Researcher: The target is a DUF3797 domain-containing protein from Paenibacillaceae, possibly a single domain of it: MNALKSVQLMRKYANCKECGNDKVGNGEGALLIEDDIFKRSCKCGWSIEVDENDNPLLNLSIAAWATIGPRKIYEIHDKDDRFFGYVSVNELQKMGYVKRIDHCKKAEEFFNTPDGLAWVKKNRFFIVM

The starting design is an 89-residue minibinder: PKLVGEEIFTLSNGKLIPVTIYEIGKSKSNNFSLREIEAKDGIETYEMKFAGRIYRVLVNDKEDPSKNSMSDLEETVAFIVEFIKKLMQ

Structure prediction before any mutation:
Amino acid sequence: MNALKSVQLMRKYANCKECGNDKVGNGEGALLIEDDIFKRSCKCGWSIEVDENDNPLLNLSIAAWATIGPRKIYEIHDKDDRFFGYVSVNELQKMGYVKRIDHCKKAEEFFNTPDGLAWVKKNRFFIVM
Amino acid sequence: PKLVGEEIFTLSNGKLIPVTIYEIGKSKSNNFSLREIEAKDGIETYEMKFAGRIYRVLVNDKEDPSKNSMSDLEETVAFIVEFIKKLMQ
């Protein structure tokens, strides 16, 4: 990203969104700007990762999908290809993010927004019954 | 490493931030990057990429041993970038 966008993101993410801490270095928090990635973290455990346009770079991906009886599910992986949980495709269809289970790009884009990540974390489950 | 400049920037909160800038290499990309390399003896060392060059930036905060805020770092980086831009003119 360019320097102007980098500075704008530094302003936006100066304060931790969880505890308000605005310090970096010496164990208080971290800042990394590299390529198209802006990373900001706090000692309290809060972190954010965005591109130059403030789009989240969580890199959540839909690794698989299945239909198990009446349930349709997506298997979600993180940027390190680690299992992140399952979500209901049926709920995503109600929300307008999915028409067909195999056309998952719009849902994947949603997961990588702040609201989408919050939704995934709230609604994910780890065991399919 | 090539010395680019030794500056004292005055932040909007009145803090004086001495900065030493070295050019240490070139990059194929014009992307901006900023990474902390070390913090020792009140000096924070960053590797910064800007306009196809790689810089080592030494930020001296000995006069304020409290940890630097993101706002102070943002202003300091903005001053460094503007300083380098003027040198390239």

Where do they meet?

Modeller: On the target, helical residues Ala3, Val7 and Met10 join strand residues Leu31 to Ile33 in a largely nonpolar site, bordered by the loop from Asp22 to Glu28. The binder brings Phe32, a strand carrying Leu34, a loop around Asn68 and a helix carrying Met70. All structures and outcomes here are computed predictions, with no binding measurements behind them.

Researcher: The first trial is N68I. Binder Asn68 makes a backbone hydrogen bond with target Val24. What happens?

Modeller: Predicted affinity rises, and this becomes the current lead. Ile68 keeps that bond, while binder Asp64, Ser66 and Lys67 gain contacts with target Lys23, Asn26 and Gly25, respectively. The beta-branched side chain may restrict the binder loop to a suitable shape.

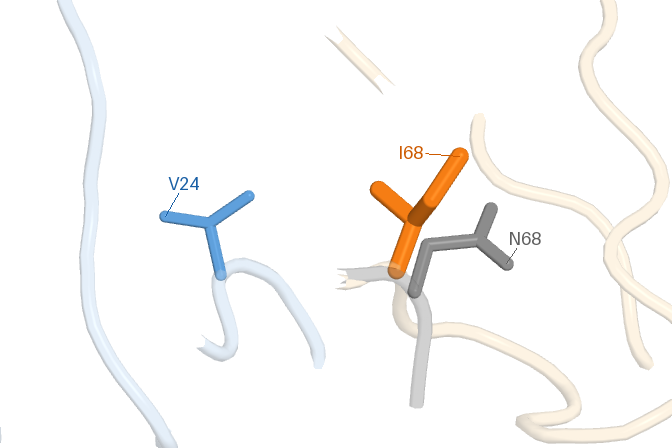
N68I near target Val24, with the old side chain gray, the new one orange and the target's residues blue. Only one of the repeated predictions is pictured each time, with dashes for its possible hydrogen bonds; the discussion ignores those that don't recur across predictions.

Researcher: What about F32T with S66L? Binder Phe32 touches target Ala3, Ser6 and Ile33 and bonds to the Met1 backbone; Ser66 rests against target Asn26.

Modeller: The pair is predicted to be severely damaging. No reliable pose emerges, so there are no new contacts to read. Losing a large nonpolar side chain is a plausible cause, but either substitution could be responsible.

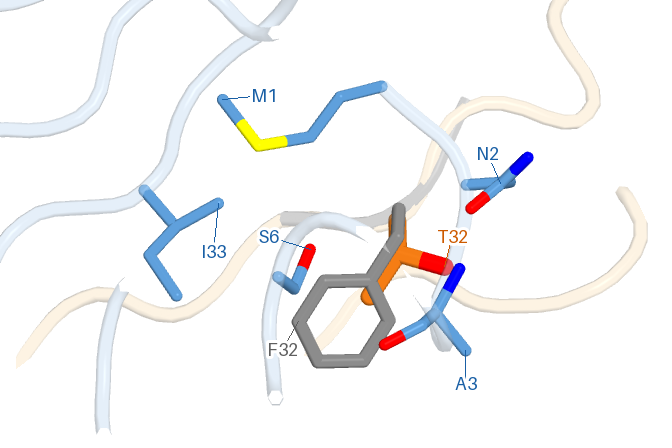
F32T with target Met1, Asn2, Ala3, Ser6 and Ile33.

Researcher: And I68L, where isoleucine holds the backbone bond to target Val24?

Modeller: Predicted affinity falls. Leucine keeps the bond and adds contact with Val24, but neighbouring binder residues lose a salt bridge to target Lys23 and contact with Gly25. Since both side chains are nonpolar, where they branch probably matters.

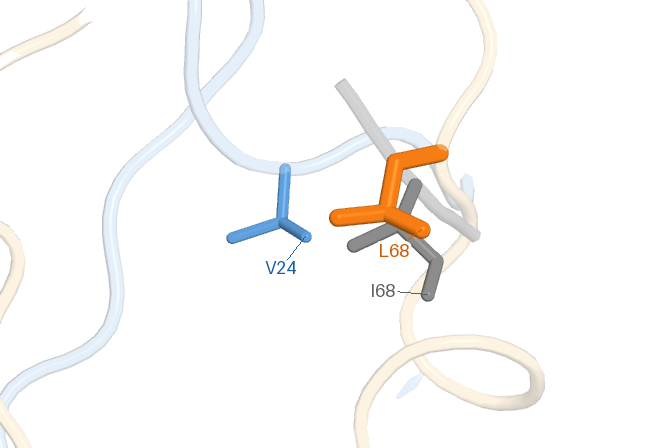
I68L beside target Val24.

Researcher: Binder Met70 sits among target Met10, Ala14, Val24, Leu31 and Arg40, with a backbone bond to Asp22. What does M70K do?

Modeller: Computed affinity falls sharply, and the binder can no longer be placed with confidence. Lysine would put a positive charge into a mostly nonpolar pocket beside target Arg40, which is probably costly.

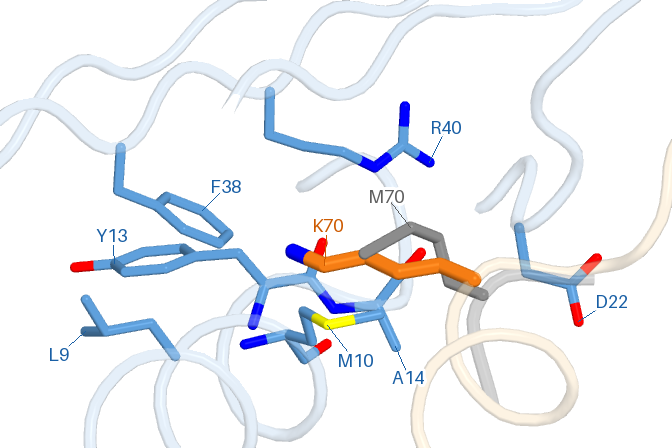
M70K laid onto the earlier design's pose, among target residues including Met10, Tyr13, Ala14, Phe38 and Arg40.

Researcher: Suppose M70I changes that pocket residue, while S66H changes the serine against target Asn26?

Modeller: Together they are predicted to be very damaging. Ile70 reaches the same target residues as methionine, and His66 adds a backbone bond to Asn26, so the contacts don't explain it. A branched side chain may fit the pocket poorly, though histidine could also be at fault.

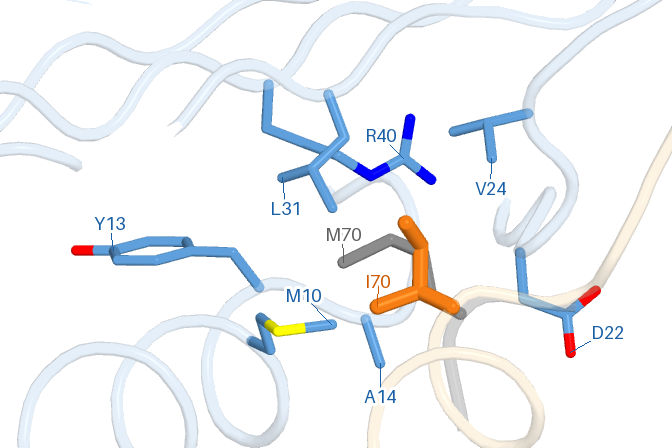
M70I among target residues including Met10, Ala14, Val24, Leu31 and Arg40.

Researcher: How does S66N fare alone, at that same contact with target Asn26?

Modeller: It is predicted to be damaging. Asn66 leaves Asn26 and only grazes target Lys23 and Glu28, while binder Lys67 loses target Gly25. The two loops may align less well.

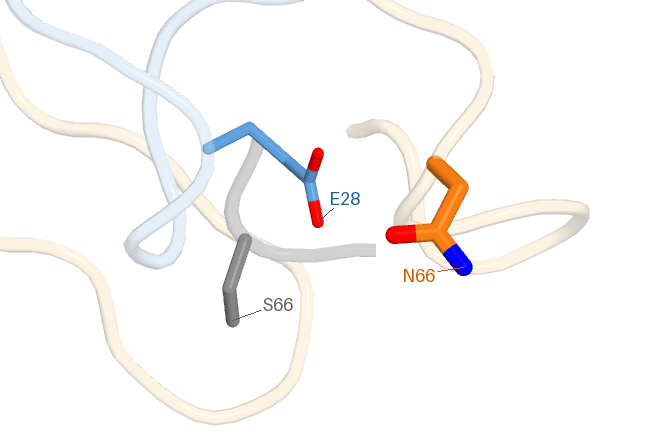
S66N near target Glu28, with the old binder laid onto the new pose.

Researcher: Binder strand residue Glu36 lightly brushes target Gly25, Asn26 and Leu31. What follows from E36V?

Modeller: Modelled affinity falls, so the current lead still carries only N68I. Valine retains just the faint Leu31 contact, and the binder loop loses interactions with target Lys23 and Gly25. Glutamate's reach or polarity may help organise this edge of the site.

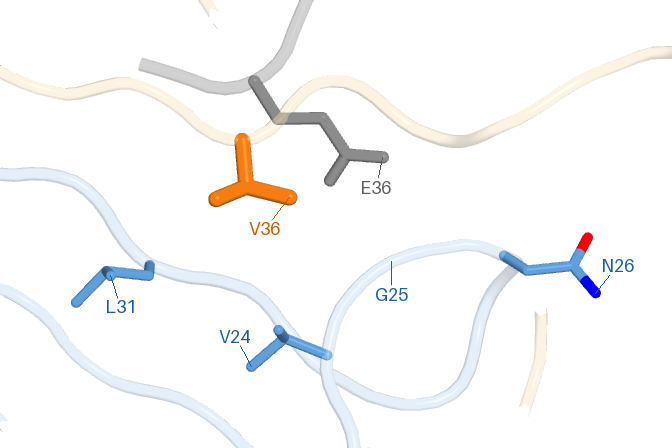
E36V with target Val24, Gly25, Asn26 and Leu31.

Researcher: The next trial combines L34F and M70A. Binder Leu34 lies against target Ile33 and pairs with its backbone, while Met70 fills the pocket.

Modeller: Predicted affinity falls steeply. Phe34 keeps those interactions and adds target Leu31. Ala70 keeps its backbone bond, but of the target's pocket lining it reaches only Ala14. An underfilled pocket is the likely cause, although the substitutions aren't separated.

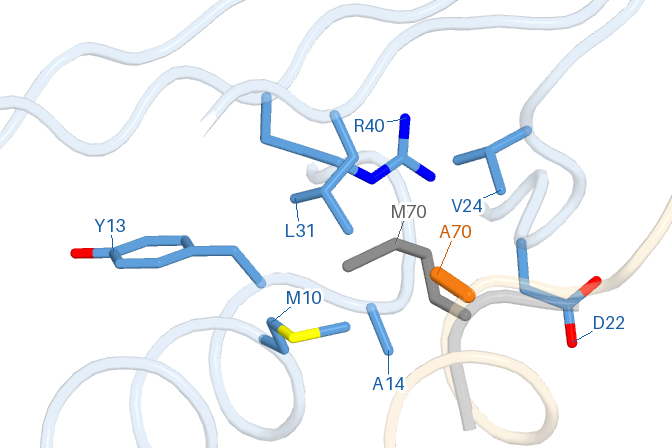
M70A with target residues including Met10, Ala14, Val24, Leu31 and Arg40.

Researcher: In the binder loop, Asp64 forms a salt bridge with target Lys23. What about D64N?

Modeller: This is predicted to be advantageous and joins the current lead. Asn64 touches Lys23 without the charge pairing, and binder Phe32 gains target Asn2. The bridge may have been worth little against the cost of taking water from the charges, so its loss alone is a poor explanation for the earlier setbacks.

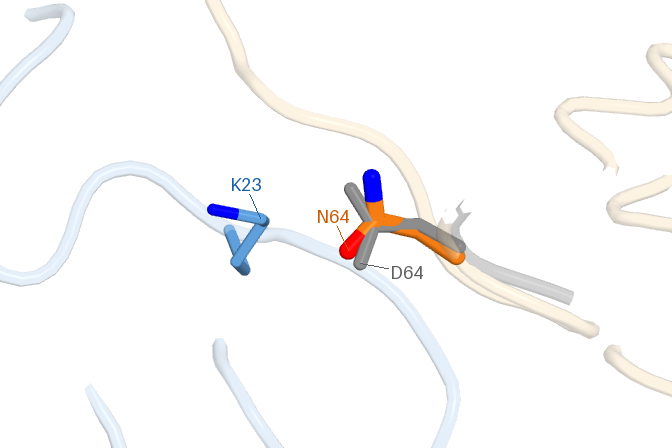
D64N beside target Lys23.

Researcher: And S71N with E74A, in the binder helix? Ser71 has no steady partner, while Glu74 touches target Val7 and Met10 and forms a salt bridge with Arg11.

Modeller: Expected affinity rises, and both are carried forward. Asn71 skims target Arg11 and Ala14, Ala74 stays against target Met10, and binder Val81 reaches target Ala3, while several loop contacts shift. A smaller residue at 74 might let the helix settle better, but neither substitution can take sole credit.

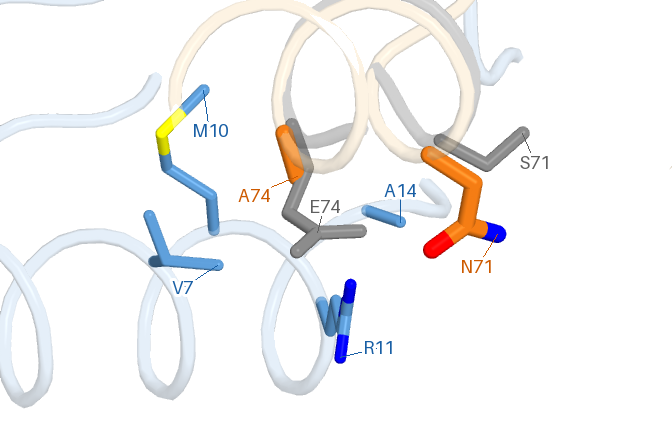
E74A and S71N with target Val7, Met10, Arg11 and Ala14.

Researcher: What of N31K with E44I? Binder loop residue Asn31 has marginal contact with target Met1 and Asp35, as strand residue Glu44 does with target Val24 and Gly25.

Modeller: The combination is predicted to be advantageous and becomes the current lead. Lys31 forms a salt bridge with target Asp36, Ile44 remains peripheral, and binder Ala39 and Ser69 gain target Gly25 and Lys23, respectively. The charge pair, a less polar neighbour for Val24, or both could help.

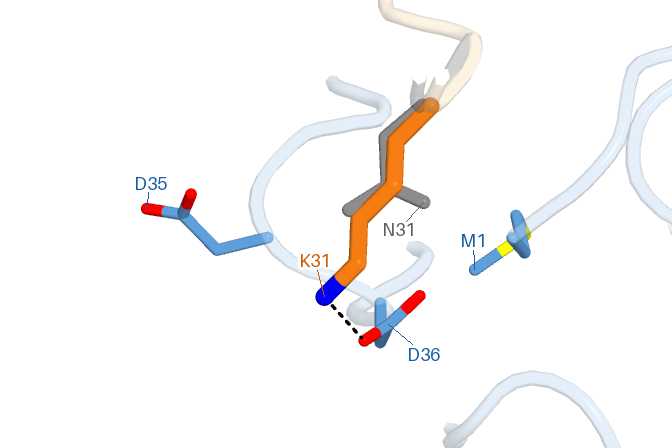
N31K with target Met1, Asp35 and Asp36.

Researcher: Binder strand residue Tyr46 just reaches target Val24. Does Y46F matter?

Modeller: It is predicted to be tolerated, with no gain, so the current lead stands. Phenylalanine makes the same glancing contact, suggesting that the hydroxyl contributes little.

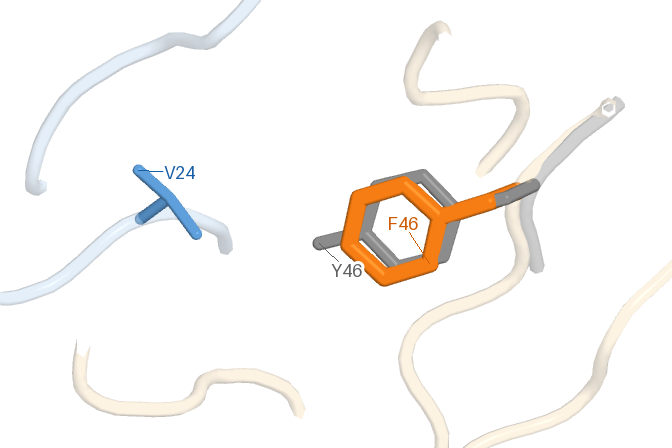
Y46F near target Val24.

Researcher: And A39V, where the binder strand rests against target Gly25 and Asn26?

Modeller: Predicted affinity holds steady, and alanine stays. Valine only brushes Asn26, while binder Ser66 gains a backbone bond to it. Those small adjustments may cancel out.

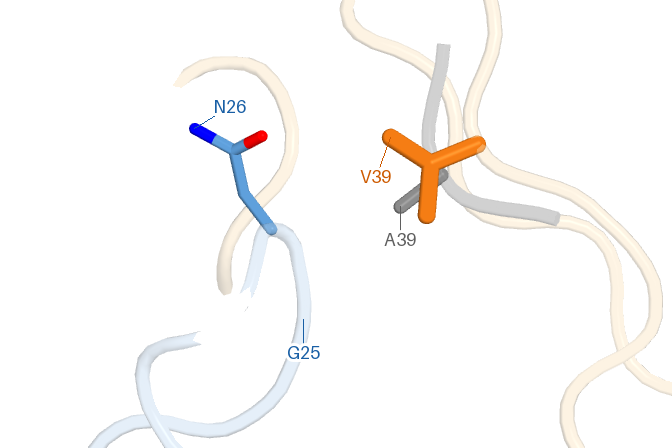
A39V beside target Gly25 and Asn26.

Researcher: How about K31R with N71D? Lys31 pairs with target Asp36, and Asn71 lies at the fringe of target Arg11 and Ala14.

Modeller: The pair is predicted to be neutral and isn't kept. Arginine preserves the salt bridge, and Asp71 remains marginal, forming no bridge to Arg11. The interface probably sees little difference.

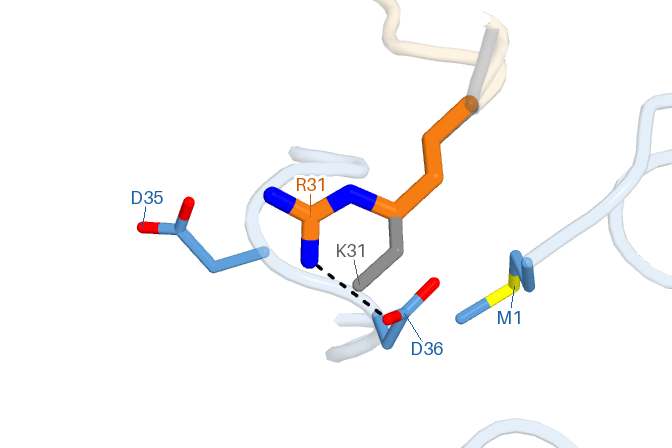
K31R with target Met1, Asp35 and Asp36.

Researcher: Binder Lys67 now touches target Glu28. What does K67N do?

Modeller: Computed affinity is about the same, leaving the current lead in place. Asn67 contacts both target Gly25 and Glu28, so a positive charge seems unnecessary at this loop position.

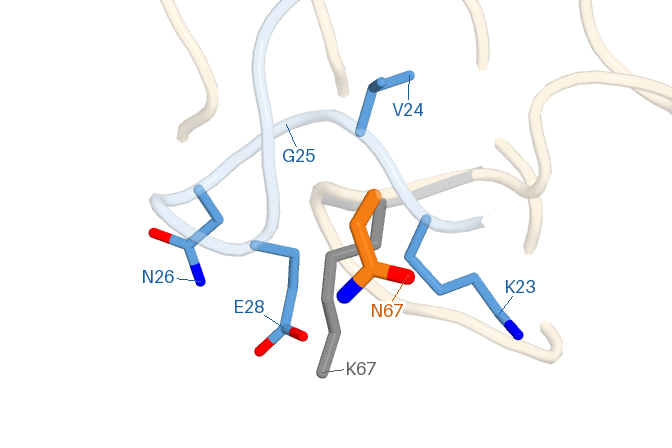
K67N with target Lys23, Val24, Gly25, Asn26 and Glu28.

Researcher: And S29T, at a binder loop position with no steady target contact?

Modeller: It is predicted to be tolerated, but isn't carried forward. Threonine finds no partner either, presumably because it lies outside the interface.

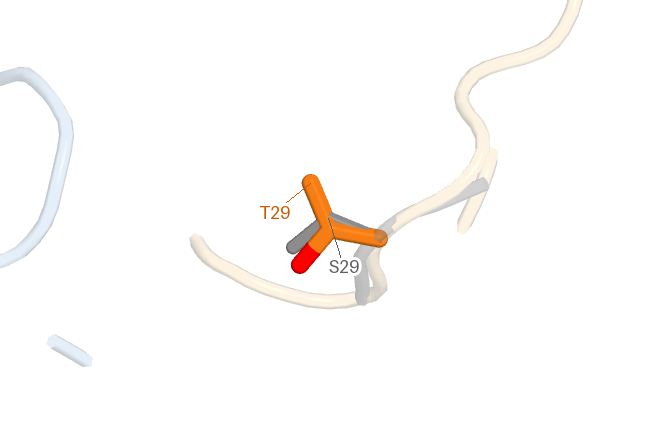
S29T, with no target residue close enough to be drawn.

Researcher: What happens with S66Q and L73M? Ser66 lies against target Asn26, and binder helix residue Leu73 against target Met10.

Modeller: Modelled affinity hardly moves, and neither is adopted. Both new residues keep those partners, and methionine plausibly supplies similar nonpolar surface. Glutamine retains the Asn26 contact that asparagine lost, though in a different sequence background.

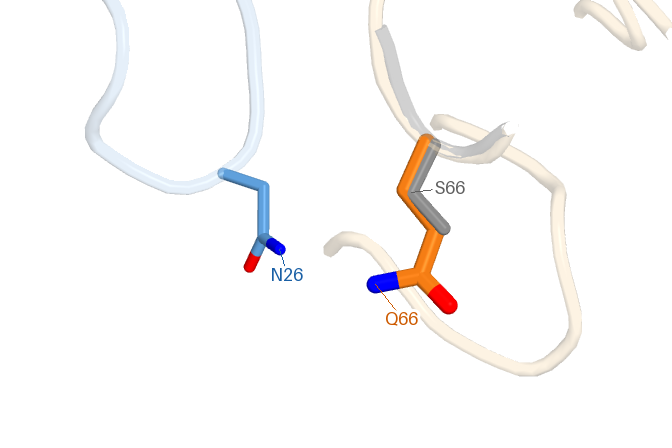
S66Q beside target Asn26.

Researcher: What about K31Y, at the lysine paired with target Asp36?

Modeller: The substitution is predicted to be tolerated, with the current lead unchanged. Tyrosine gives up the salt bridge and only grazes target Met1. That suggests the bridge is dispensable, and cautions against crediting it for the gain from N31K with E44I.

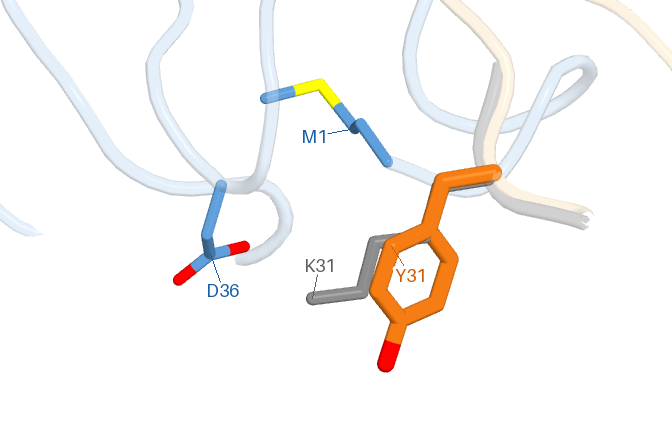
K31Y with target Met1 and Asp36.

Researcher: And F32I with S69R? Phe32 bonds to the target's Met1 backbone and touches Asn2, Ala3, Ser6 and Ile33; binder loop residue Ser69 meets target Lys23.

Modeller: Predicted affinity stays level, so neither is retained. Ile32 keeps the backbone bond but lies against only target Met1 and Ala3, while Arg69 adds a salt bridge with target Asp22. Isoleucine may be nonpolar enough to serve, or the bridge may offset a loss.

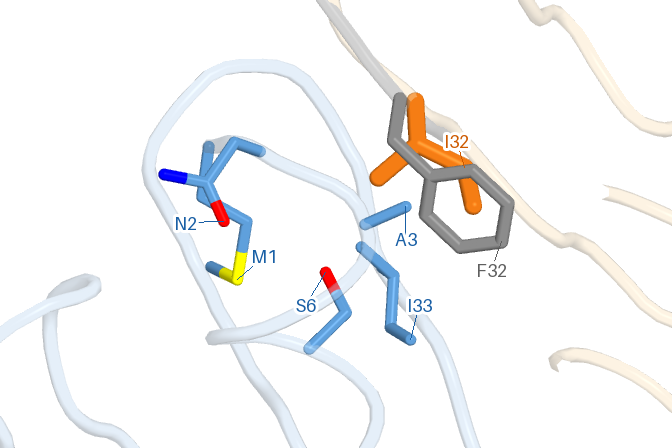
F32I with target Met1, Asn2, Ala3, Ser6 and Ile33.

Researcher: Which design comes out best overall?

Modeller: The one carrying N31K, E44I, D64N, N68I, S71N and E74A. Its interface is confidently modelled, and its predicted affinity is far above that of the start. Its sequence is: PKLVGEEIFTLSNGKLIPVTIYEIGKSKSNKFSLREIEAKDGIITYEMKFAGRIYRVLVNDKENPSKISMNDLAETVAFIVEFIKKLMQ

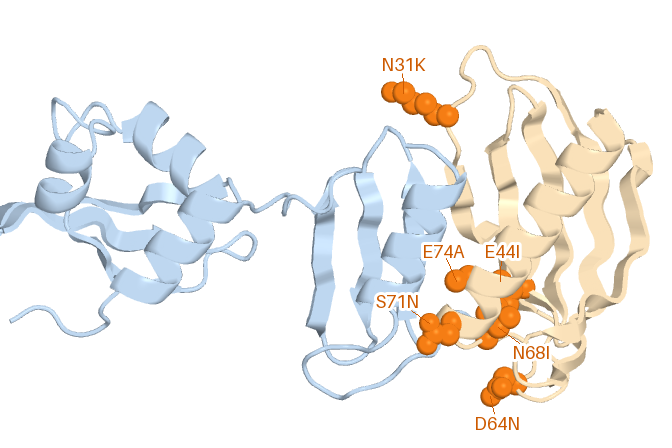
The whole final complex, with the target pale blue, the binder pale orange and side chains that differ from the start as orange spheres.

Researcher: So what does this target want from a binder?

Modeller: The predictions favor methionine at binder position 70, filling the pocket formed by target Met10, Ala14, Val24, Leu31 and Arg40. Avoid lysine there; isoleucine and alanine are also suspect, though each appears only alongside another substitution. Nonpolar side chains suit position 73, against target Met10, and position 32, against target Ala3, where threonine is a risk.

Backbone hydrogen bonds tie binder positions 32, 34, 68 and 70 to target Met1, Ile33, Val24 and Asp22, respectively. Along the target loop, the predictions favor binder Ile68 over leucine or asparagine, Asn64 over aspartate, Ser66 over asparagine and Glu36 over valine. Asn71 with Ala74, and Lys31 with Ile44, are favored as pairs. Individual salt bridges appear expendable, so the modelled priorities are a well-filled pocket, nonpolar cover for the target's helix and a loop shaped to meet its backbone.